The target is a bacterial HNH domain-containing protein, or possibly one domain of it.

Target sequence: MAYKNIEDRKAASKRHYYANKLKYLERNQKYRKYIKDLVRDIKEKTPCADCGVNYPYYVMDFDHLENQEKSNIISFFAQTGRVGALKLELAKCEVVCSNCHRARTHKRLE

Starting antibody Fv, numbered sequentially along each chain: VH: QVKLVESGGGVVQPGRSLRLSCEASGFTDSLTFTHWVRQAPGKGLEWVAVISFGGSSKYYADSVKGRFTISRDNSKNTVFMQMDSLRAEDTAVYYCHRDGLVPGQDSDYWGQGTLVTVSS VL: DIQMTQSPSTLSASVGDRVTITCRASQFILINLAWYQQKPGKAPKLLIYKASSLASGVPSRFSGSGSETHFTLTISSLQPDDVATYYCQEDDFLPWTFGQGTKVEIK

Structure prediction before any mutation:
Amino acid sequence: MAYKNIEDRKAASKRHYYANKLKYLERNQKYRKYIKDLVRDIKEKTPCADCGVNYPYYVMDFDHLENQEKSNIISFFAQTGRVGALKLELAKCEVVCSNCHRARTHKRLE
Amino acid sequence: QVKLVESGGGVVQPGRSLRLSCEASGFTDSLTFTHWVRQAPGKGLEWVAVISFGGSSKYYADSVKGRFTISRDNSKNTVFMQMDSLRAEDTAVYYCHRDGLVPGQDSDYWGQGTLVTVSS
Amino acid sequence: DIQMTQSPSTLSASVGDRVTITCRASQFILINLAWYQQKPGKAPKLLIYKASSLASGVPSRFSGSGSETHFTLTISSLQPDDVATYYCQEDDFLPWTFGQGTKVEIK
């Protein structure tokens, strides 16, 4: 049955993804290195949004602009090999270095 | 401004080898993945292989696994595909395609293709 | 691997007609679907990305819709320049999977 609005479609899509988690994890084992390199390439390609400096991937974080709760979904898409879904979600993020990310986090608690 | 140019296609007999090149021009800092996509005459598009920017991730379609090897030289902005043990079913136009971070915004670049014909 | 099934395989229509091509994915791919146009002897050209987003320089008569497993490409008023083969492609998973193509002709 077709869902009538965007929120019902998003909810159904989310339930489908989680209900099929094992299937997606099996796919990710095959492509694990691809996902890893994709994430590293993005971090190293993108200068820090706050200080403007490029750093190695292990210094860089993804910071969600709209909703910190969505960091779990990034990890989920990466673990399940959902490359397109991962890219869509990362496009909602800024890349920030660890120092600037820590500063952002502190300011949000104030 | 970015241009992809494939080369290295030709006519060869089954069992022989060819080496394809995909050279990017117009910039020097590619941090994107590069794919090979092929199209047999009169047929649709088929994904063949991908290589990460650093070259450490390489993946192949099952139909070419063990026979084709993708590699890259970032100092020359060039991706290669060594094609060994060629078969008639490998006859196709081979395109390289640069995969960006954001579909439709970063870049959606295709080369114009290089023809590989495998026939007796 | 994901299968992408296009319908129809071939379509003949008159200039000015509304044309609809469908694409079905064998698994949920959210909106991770692109539409390409290919003319003989040319590389594929991106028309639609993320199921419904129009690529730069593409005429507004092209539109895309759908999500999850059912997707459509619509040409609101077919023009002679639109004679081509059209492919859908999922980019959610590796390996990338293309539909088998839809050849659009003018009567």
């Amino acid at each position: 049955m077709a869902y009538k609005n965007i929120e019902d479609r998003k909810a159904a899509s989310k339930r489908h993804y989680y209900a099929n988690k094992l299937k997606y994890l099996e796919r990710n084992q095959k492509y694990r290195k691809y996902i890893k390199d994709l994430v590293r390439d993005i971090k190293e390609k993108t200068p820090c949004a706050d200080c403007g400096v490029n750093y190695p991937y292990y210094v860089m974080d993804f910071d969600h602009l709209e909703n910190q709760e969505k960091s779990n979904i990034i990890s989920f898409f990466a673990q399940t090999g959902r490359v397109g879904a991962l890219k869509l979600e990362l496009a909602k993020c800024e890349v920030v270095c660890s120092n600037c990310h820590r500063a952002r986090t502190h300011k949000r608690l104030e | 401004q970015v241009k992809l140019v494939e080369s290295g296609g030709g006519v060869v007999q089954p069992g022989r080898s060819l080496r394809l090149s995909c050279e990017a021009s117009g910039f020097t800092d590619s941090l994107t993945f590069t794919h090979w996509v092929r199209q047999a005459p009169g047929k649709g598009l088929e994904w063949v292989a991908v290589i990460s920017f650093g070259g450490s991730s390489k993946y192949y379609a099952d139909s070419v696994k063990g026979r084709f090897t993708i590699s890259r030289d970032n100092s020359k902005n060039t991706v290669f595909m060594q094609m060994d043990s060629l078969r008639a079913e490998d006859t196709a136009v081979y395109y390289c395609h640069r995969d960006g971070l954001v579909p439709g915004q970063d870049s959606d670049y295709w080369g114009q293709g290089t023809l590989v014909t495998v026939s007796s | 691997d994901i299968q992408m099934t296009q319908s129809p395989s071939t379509l003949s229509a008159s200039v000015g007609d509304r044309v609809t091509i469908t694409c079905r994915a064998s698994q949920f791919i959210l909106i991770n679907l692109a539409w390409y146009q290919q003319k003989p002897g040319k590389a594929p050209k991106l028309l639609i990305y993320k199921a419904s987003s129009l690529a730069s320089g593409v005429p507004s008569r092209f539109s895309g819709s759908g999500s999850e497993t059912h997707f459509t490409l619509t040409i609101s008023s077919l023009q002679p320049d639109d004679v081509a083969t059209y492919y859908c492609q999922e980019d959610d998973f590796l390996p990338w999977t293309f539909g088998q193509g839809t050849k659009v002709e003018i009567k």

Every structure and effect on binding here is a computed estimate, presumably reasonable but never measured.

Is binding impaired by VH Ser57Asp?

Prediction: Yes, impaired, so the starting design remains the baseline. In CDR-H2, the serine hydrogen-bonds to the target's Asp37 and to the backbone of Lys33 and Tyr34. The variant has no reliable pose, but a negative charge beside Asp37 is a plausible cause.

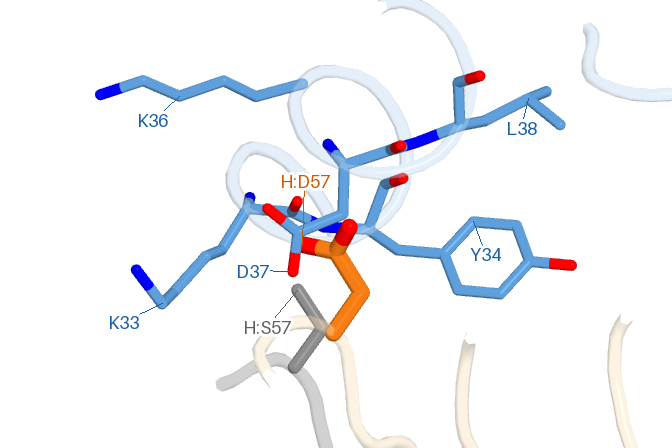
VH Ser57Asp, overlaid on the earlier pose near the target's Tyr34 and Asp37, with the old side chain gray, the new one orange and target residues blue. Dashes in these pictures mark polar contacts in a single prediction; a bond that most other predictions lack is treated as absent in the text.

Would you be able to tell me whether VL Phe93Trp damages the interface?

Prediction: Yes, binding likely suffers, and the baseline stays. This CDR-L3 phenylalanine rests against the target's Tyr24, Arg27 and Arg82. Tryptophan is also aromatic, but its larger ring may not fit among them. With the variant's pose uncertain, that remains a guess.

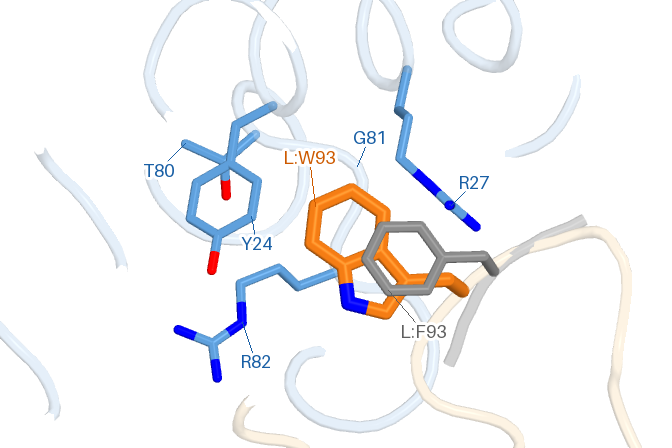
VL Phe93Trp with the target's Tyr24, Arg27 and Arg82.

Would a variant with VL Phe93Arg and VL Leu94Phe bind more weakly than the baseline, or more strongly?

Prediction: Much more weakly, most likely, and both are dropped. The first substitution puts a positive charge where a ring lay against the target's Arg27 and Arg82. The second enlarges a leucine that touches the target's Tyr31 and Tyr34. Either could be responsible, and no dependable pose emerges to help us choose.

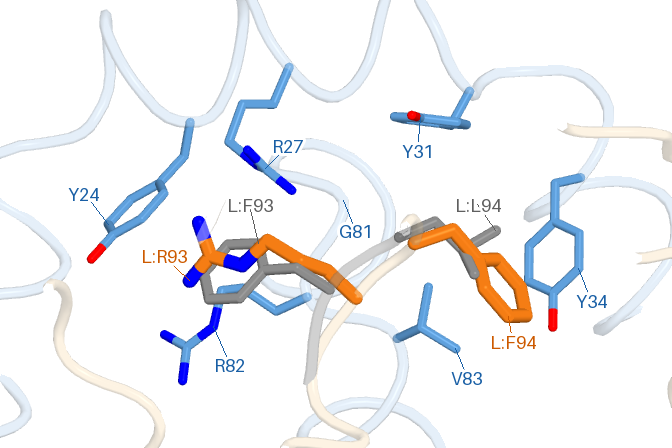
VL Phe93Arg and Leu94Phe, overlaid on the earlier pose with the target's Arg27, Tyr31, Tyr34 and Arg82.

Relative to the baseline, is the VH Ser52Gly variant a tighter or a looser binder?

Prediction: Far tighter, and it becomes the baseline. The serine in CDR-H2 touches and hydrogen-bonds to the target's Asp37, whereas glycine makes no lasting contact. Its neighbors gain instead: VH Ser56 now packs against the target's Asp37, VH Ser57 against Leu38 and VH Leu31 against Ile42. An unfavorable approach of VH Lys65 to the target's Lys30 disappears, though so do the bonds from VH Asp99 and Gly100 to the target's Lys87. Removing the side chain may let the loop settle against the helix, a fit apparently worth more than the bonds given up.

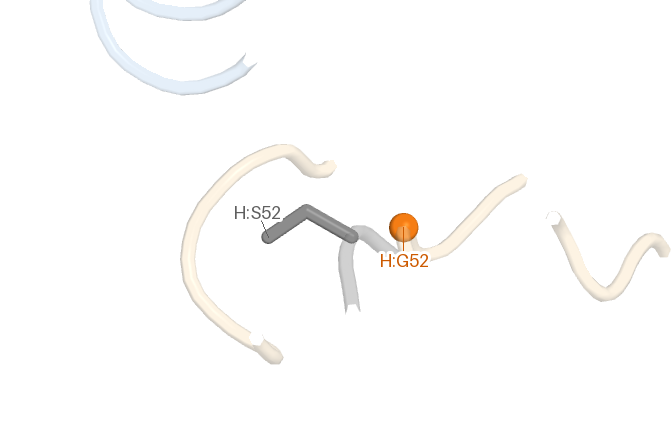
VH Ser52Gly, with the old binder overlaid on the new pose and no target residue near enough to draw.

Is binding lost with VH Gly54Lys and VH Ser56Asn?

Prediction: No, it is gained, and both join the baseline. The glycine only grazes the target's Asp41 and Lys45, while lysine lies along Asp41 and forms a salt bridge with Glu44. Asparagine keeps the serine's contact with the target's Asp37 and adds packing and a hydrogen bond to Asp41. In CDR-H1, VH Asp29 and Leu31 also engage the target's Lys45. A positive charge and an amide both suit this acidic stretch of helix, but we cannot divide the credit.

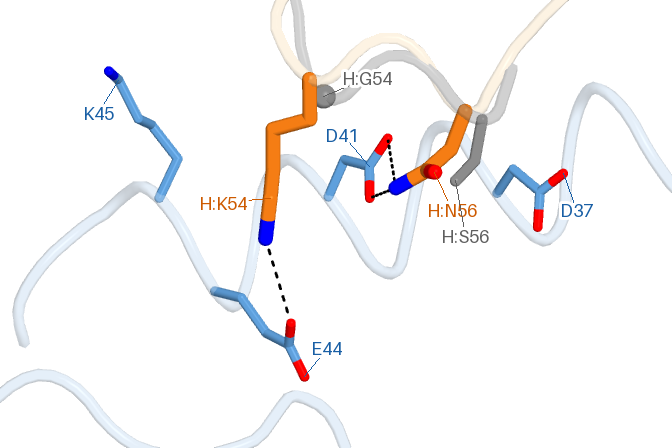
VH Gly54Lys and Ser56Asn with the target's Asp37, Asp41, Glu44 and Lys45.

Is binding impaired by VH Val50Ile together with VH Leu101Pro?

Prediction: Yes, severely, so neither is kept. The valine touches the target's Tyr34, and the CDR-H3 leucine lies against the target's Lys87 and Ala91. Isoleucine might crowd the first site, or proline might bend the loop away from the second. The variant cannot be placed with confidence, leaving both possibilities open.

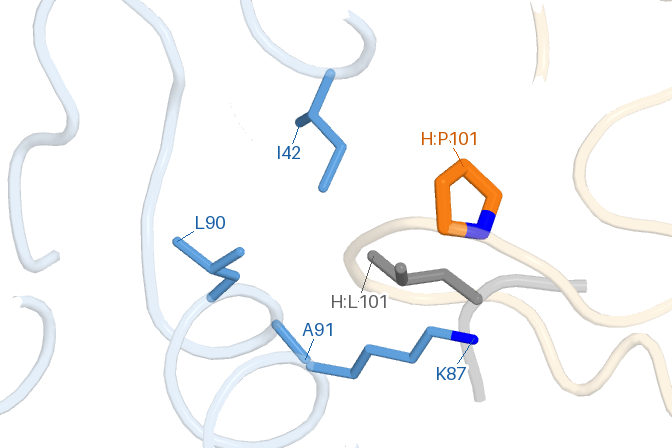
VH Leu101Pro with the target's Ile42, Lys87, Leu90 and Ala91.

Can you tell whether VH Lys54Arg with VL Ile31Phe damages the interface?

Prediction: Yes, binding likely suffers badly, and the baseline stands. Arginine preserves the charge that pairs with the target's Glu44, but its head is broader. Phenylalanine adds bulk where the CDR-L1 isoleucine meets the target's Ile6 and Arg9. Shape may be the trouble at either site, though there is no trustworthy pose to check.

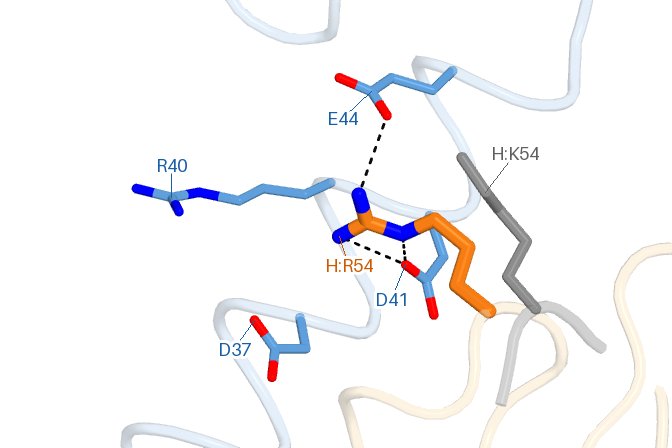
VH Lys54Arg with the target's Asp37, Arg40, Asp41 and Glu44.

Would a variant with VH Asn56Asp and VL Phe28Tyr bind more weakly than the baseline, or more strongly?

Prediction: Much more weakly, most likely, so we keep neither. Aspartate finds a salt bridge with the target's Arg40 but gives up the asparagine's contacts with Asp37 and Asp41, perhaps through repulsion. In CDR-L1, tyrosine holds on to the target's His16 but loses Ala12. VH Phe53 also leaves the target's Asp41 and Ile42. Even with VH Asp99 paired to the target's Lys87 again, the added salt bridges do not appear to cover the losses.

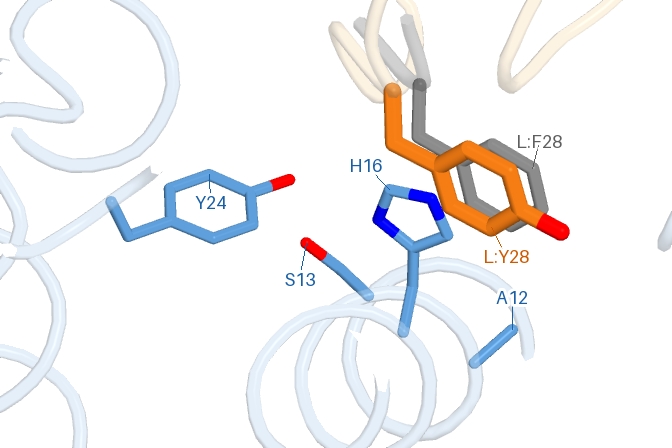
VL Phe28Tyr with the target's Ala12, Ser13, His16 and Tyr24.

Relative to the baseline, is a variant with VH Val102Thr and VL Phe93Lys tighter or looser?

Prediction: Neither; affinity roughly matches, and the baseline is unchanged. Threonine loses the CDR-H3 valine's contact with the target's Leu88. Lysine gives up the ring's packing against the target's Tyr24, Arg27 and Arg82 and only brushes the surface. VH Ser57 gains hydrogen bonds to the target's backbone, but the contacts do not clearly explain the tie. It does suggest that VL position 93 can do without a ring, and that positive charge there is not enough to explain the Phe93Arg round.

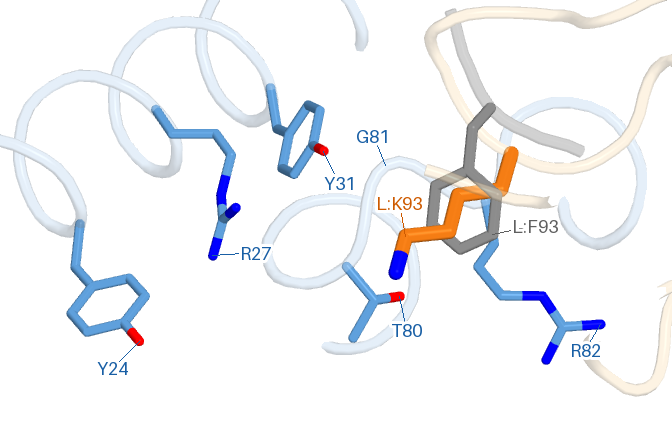
VL Phe93Lys with the target's Tyr24, Arg27, Tyr31 and Arg82.

Is binding lost with VH Asp29Phe and VL Ile31Asp?

Prediction: Yes, it declines sharply, and both are discarded. Phenylalanine cannot form the aspartate's salt bridge with the target's Lys45. The new VL aspartate might pair with the target's Arg9, but is a poor partner for the hydrophobic Ile6. No convincing pose is found, so we cannot say which change matters more.

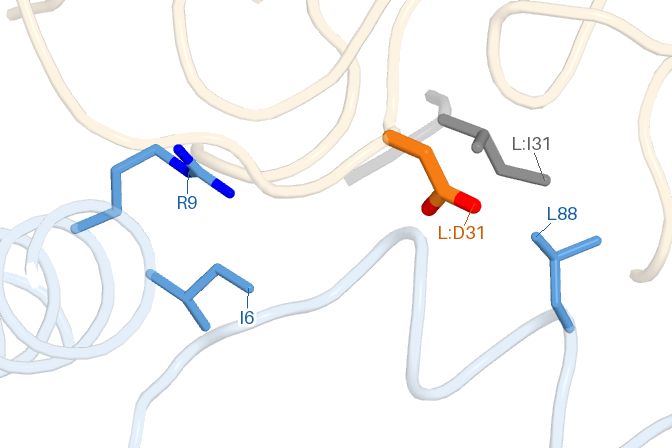
VL Ile31Asp with the target's Ile6, Arg9 and Leu88.

Is binding impaired by VH Ser57Trp together with VL Ile29Val?

Prediction: Yes, greatly, and the baseline remains. The serine now nestles against the target's Tyr34, Asp37 and Leu38, where tryptophan probably has too little room. The CDR-L1 isoleucine hardly reaches the target's Arg82, though shortening it could alter its loop. Crowding seems the likelier cause, but the pose is unresolved and neither substitution is tried alone.

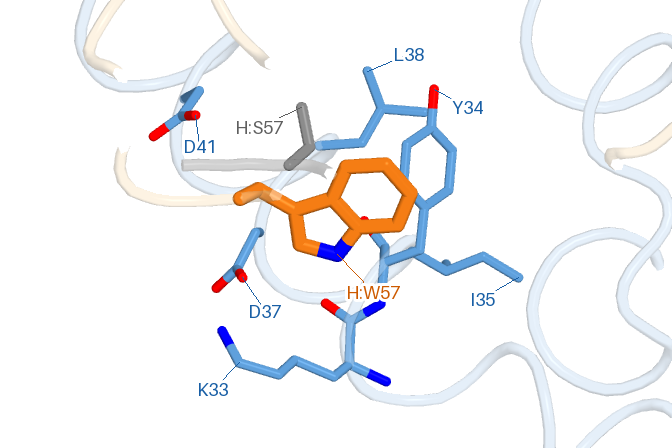
VH Ser57Trp, overlaid on the earlier pose with the target's Tyr34, Asp37, Leu38 and Asp41.

Would you be able to tell me whether VH Phe53Tyr damages the interface?

Prediction: Yes, binding likely suffers a great deal, so phenylalanine stays. Its ring in CDR-H2 lies against the target's Asp41, Ile42 and Lys45, while tyrosine retains only Lys45. VH Asn56 also loses its packing against the target's Asp41. The only addition is a hydroxyl, which suggests a close-fitting site that cannot accommodate a polar tip on the ring.

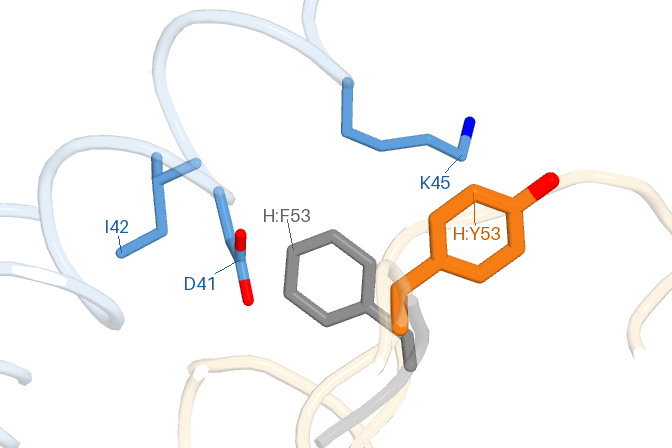
VH Phe53Tyr with the target's Asp41, Ile42 and Lys45.

Would the VH Asn56Tyr variant bind more weakly than the baseline, or more strongly?

Prediction: Probably neither; they are roughly equal, and asparagine stays. Tyrosine still touches the target's Asp37 and Asp41, and extends to Arg40 and Glu44, hydrogen-bonding to both. The loop's backbone also bonds to the target's Asp41, but VH Lys54 loses its salt bridge with Glu44. Gains and losses may cancel, so a broader footprint need not be a better one.

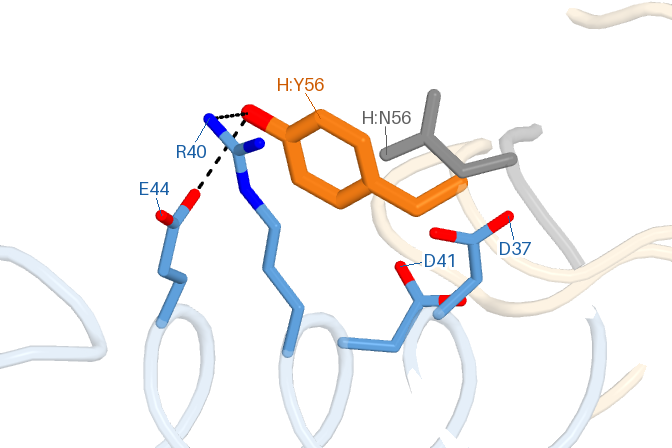
VH Asn56Tyr with the target's Asp37, Arg40, Asp41 and Glu44.

Relative to the baseline, is a variant with VH Ser57Ala and VL Trp96Tyr tighter or looser?

Prediction: Tighter, and both enter the baseline. Alanine meets the same target residues as serine: Tyr34, Asp37 and Leu38. A small, nonpolar group may suit that spot, which would fit the results with aspartate and tryptophan. In CDR-L3, tyrosine just reaches the target's Val83 and Lys87, where tryptophan had no steady contact, and VL Phe93 adds the target's Gly81. These differences are too subtle to tell us which substitution helps.

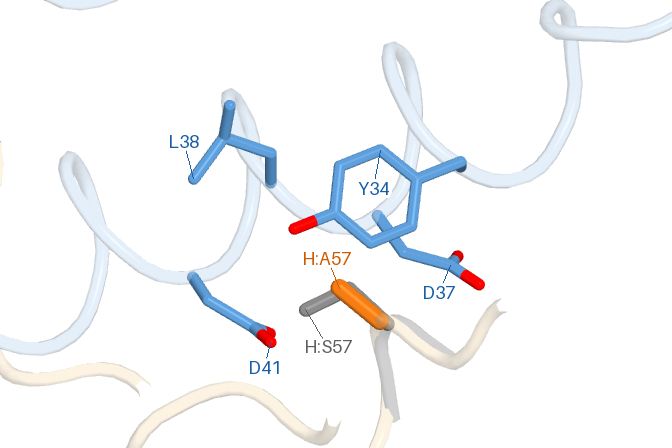
VH Ser57Ala with the target's Tyr34, Asp37, Leu38 and Asp41.

Is binding lost with VL Asp91Glu?

Prediction: No, it is preserved, and with no clear gain the aspartate stays. Both side chains are negative, and either CDR-L3 residue only skims the target's Gly84. VH Leu101 picks up the target's Leu90, to little apparent effect. So light a contact probably leaves room for the extra methylene.

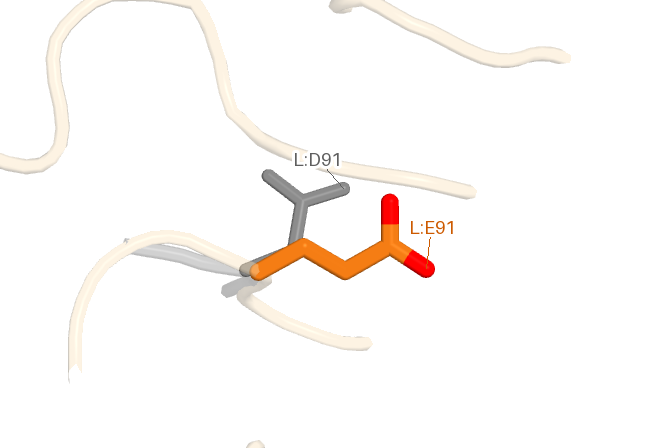
VL Asp91Glu, with no target residue near enough to draw.

Is binding impaired by VH Leu31Lys?

Prediction: Yes, severely, so leucine is retained. From CDR-H1 it packs against the target's Ile42 and Lys45. Lysine makes no stable contact, and the antibody adopts a different pose. A positive charge probably suits neither the hydrophobic isoleucine nor the like-charged lysine.

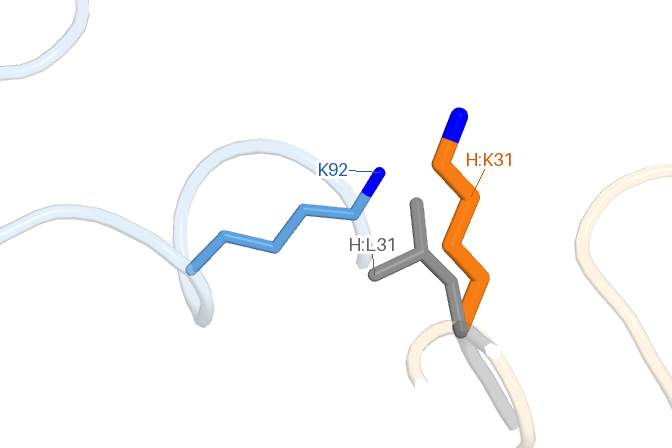
VH Leu31Lys, with the old binder overlaid on the new pose and the target's Lys92 drawn.

Can you tell whether VL Leu94Pro damages the interface?

Prediction: Yes, binding likely suffers heavily, and the baseline holds. The leucine packs against the target's Tyr31, Tyr34 and Val83, and its backbone hydrogen-bonds to Tyr31. Proline, which is shorter and has no backbone NH, keeps only Tyr34. The pose shifts, and although CDR-H2 finds some new contacts, VH Val50 leaves the target's Tyr34 and VH Lys54 loses its salt bridge. This leucine seems to help position both chains.

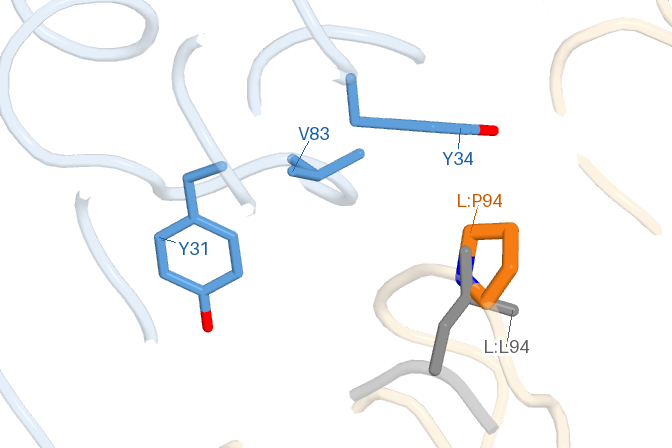
VL Leu94Pro with the target's Tyr31, Tyr34 and Val83.

The best design overall carries VH Ser52Gly, Gly54Lys, Ser56Asn and Ser57Ala, plus VL Trp96Tyr. It has a confidently modelled interface and is predicted to bind far better than the start.

Final sequence: VH: QVKLVESGGGVVQPGRSLRLSCEASGFTDSLTFTHWVRQAPGKGLEWVAVIGFKGNAKYYADSVKGRFTISRDNSKNTVFMQMDSLRAEDTAVYYCHRDGLVPGQDSDYWGQGTLVTVSS VL: DIQMTQSPSTLSASVGDRVTITCRASQFILINLAWYQQKPGKAPKLLIYKASSLASGVPSRFSGSGSETHFTLTISSLQPDDVATYYCQEDDFLPYTFGQGTKVEIK

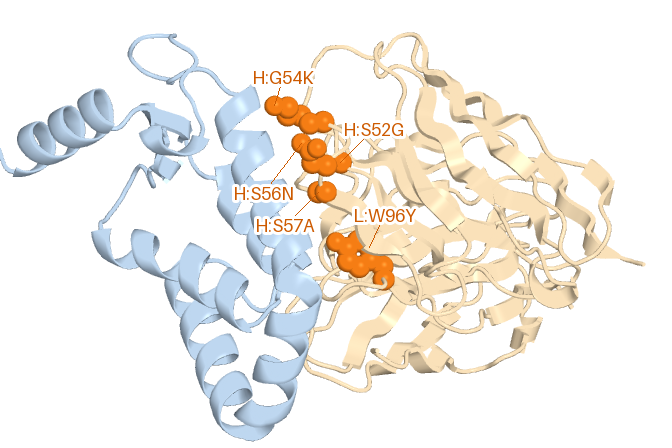
The whole final complex, with the target pale blue, the binder pale orange and side chains that differ from the start as orange spheres.

So what does this target want from a binder? Along its helix from Tyr34 to Lys45, the predictions favor a close-fitting CDR-H2, with glycine at VH 52 and a small, uncharged residue at VH 57. They favor hydrophobic VH Leu31 and Phe53 against the target's Ile42 and Lys45, with VH Asp29 balancing that lysine. The target's Asp37, Asp41 and Glu44 are well matched by lysine at VH 54 and a neutral hydrogen-bonding residue, asparagine or tyrosine, at VH 56.

In VL, the predictions favor Leu94 against the target's Tyr31, Tyr34 and Val83. Asp92, never varied, forms a salt bridge with the target's Arg82 and hydrogen-bonds to the backbone just beyond it. VL positions 91 and 93 allow some latitude.

The predictions argue against aspartate at VH 57, a hydroxyl on VH Phe53, lysine at VH 31, tryptophan at VL 93 and proline at VL 94. Less certainly, since these come only in pairs, they also discourage bulk at VH 57 and negative charge at VH 56.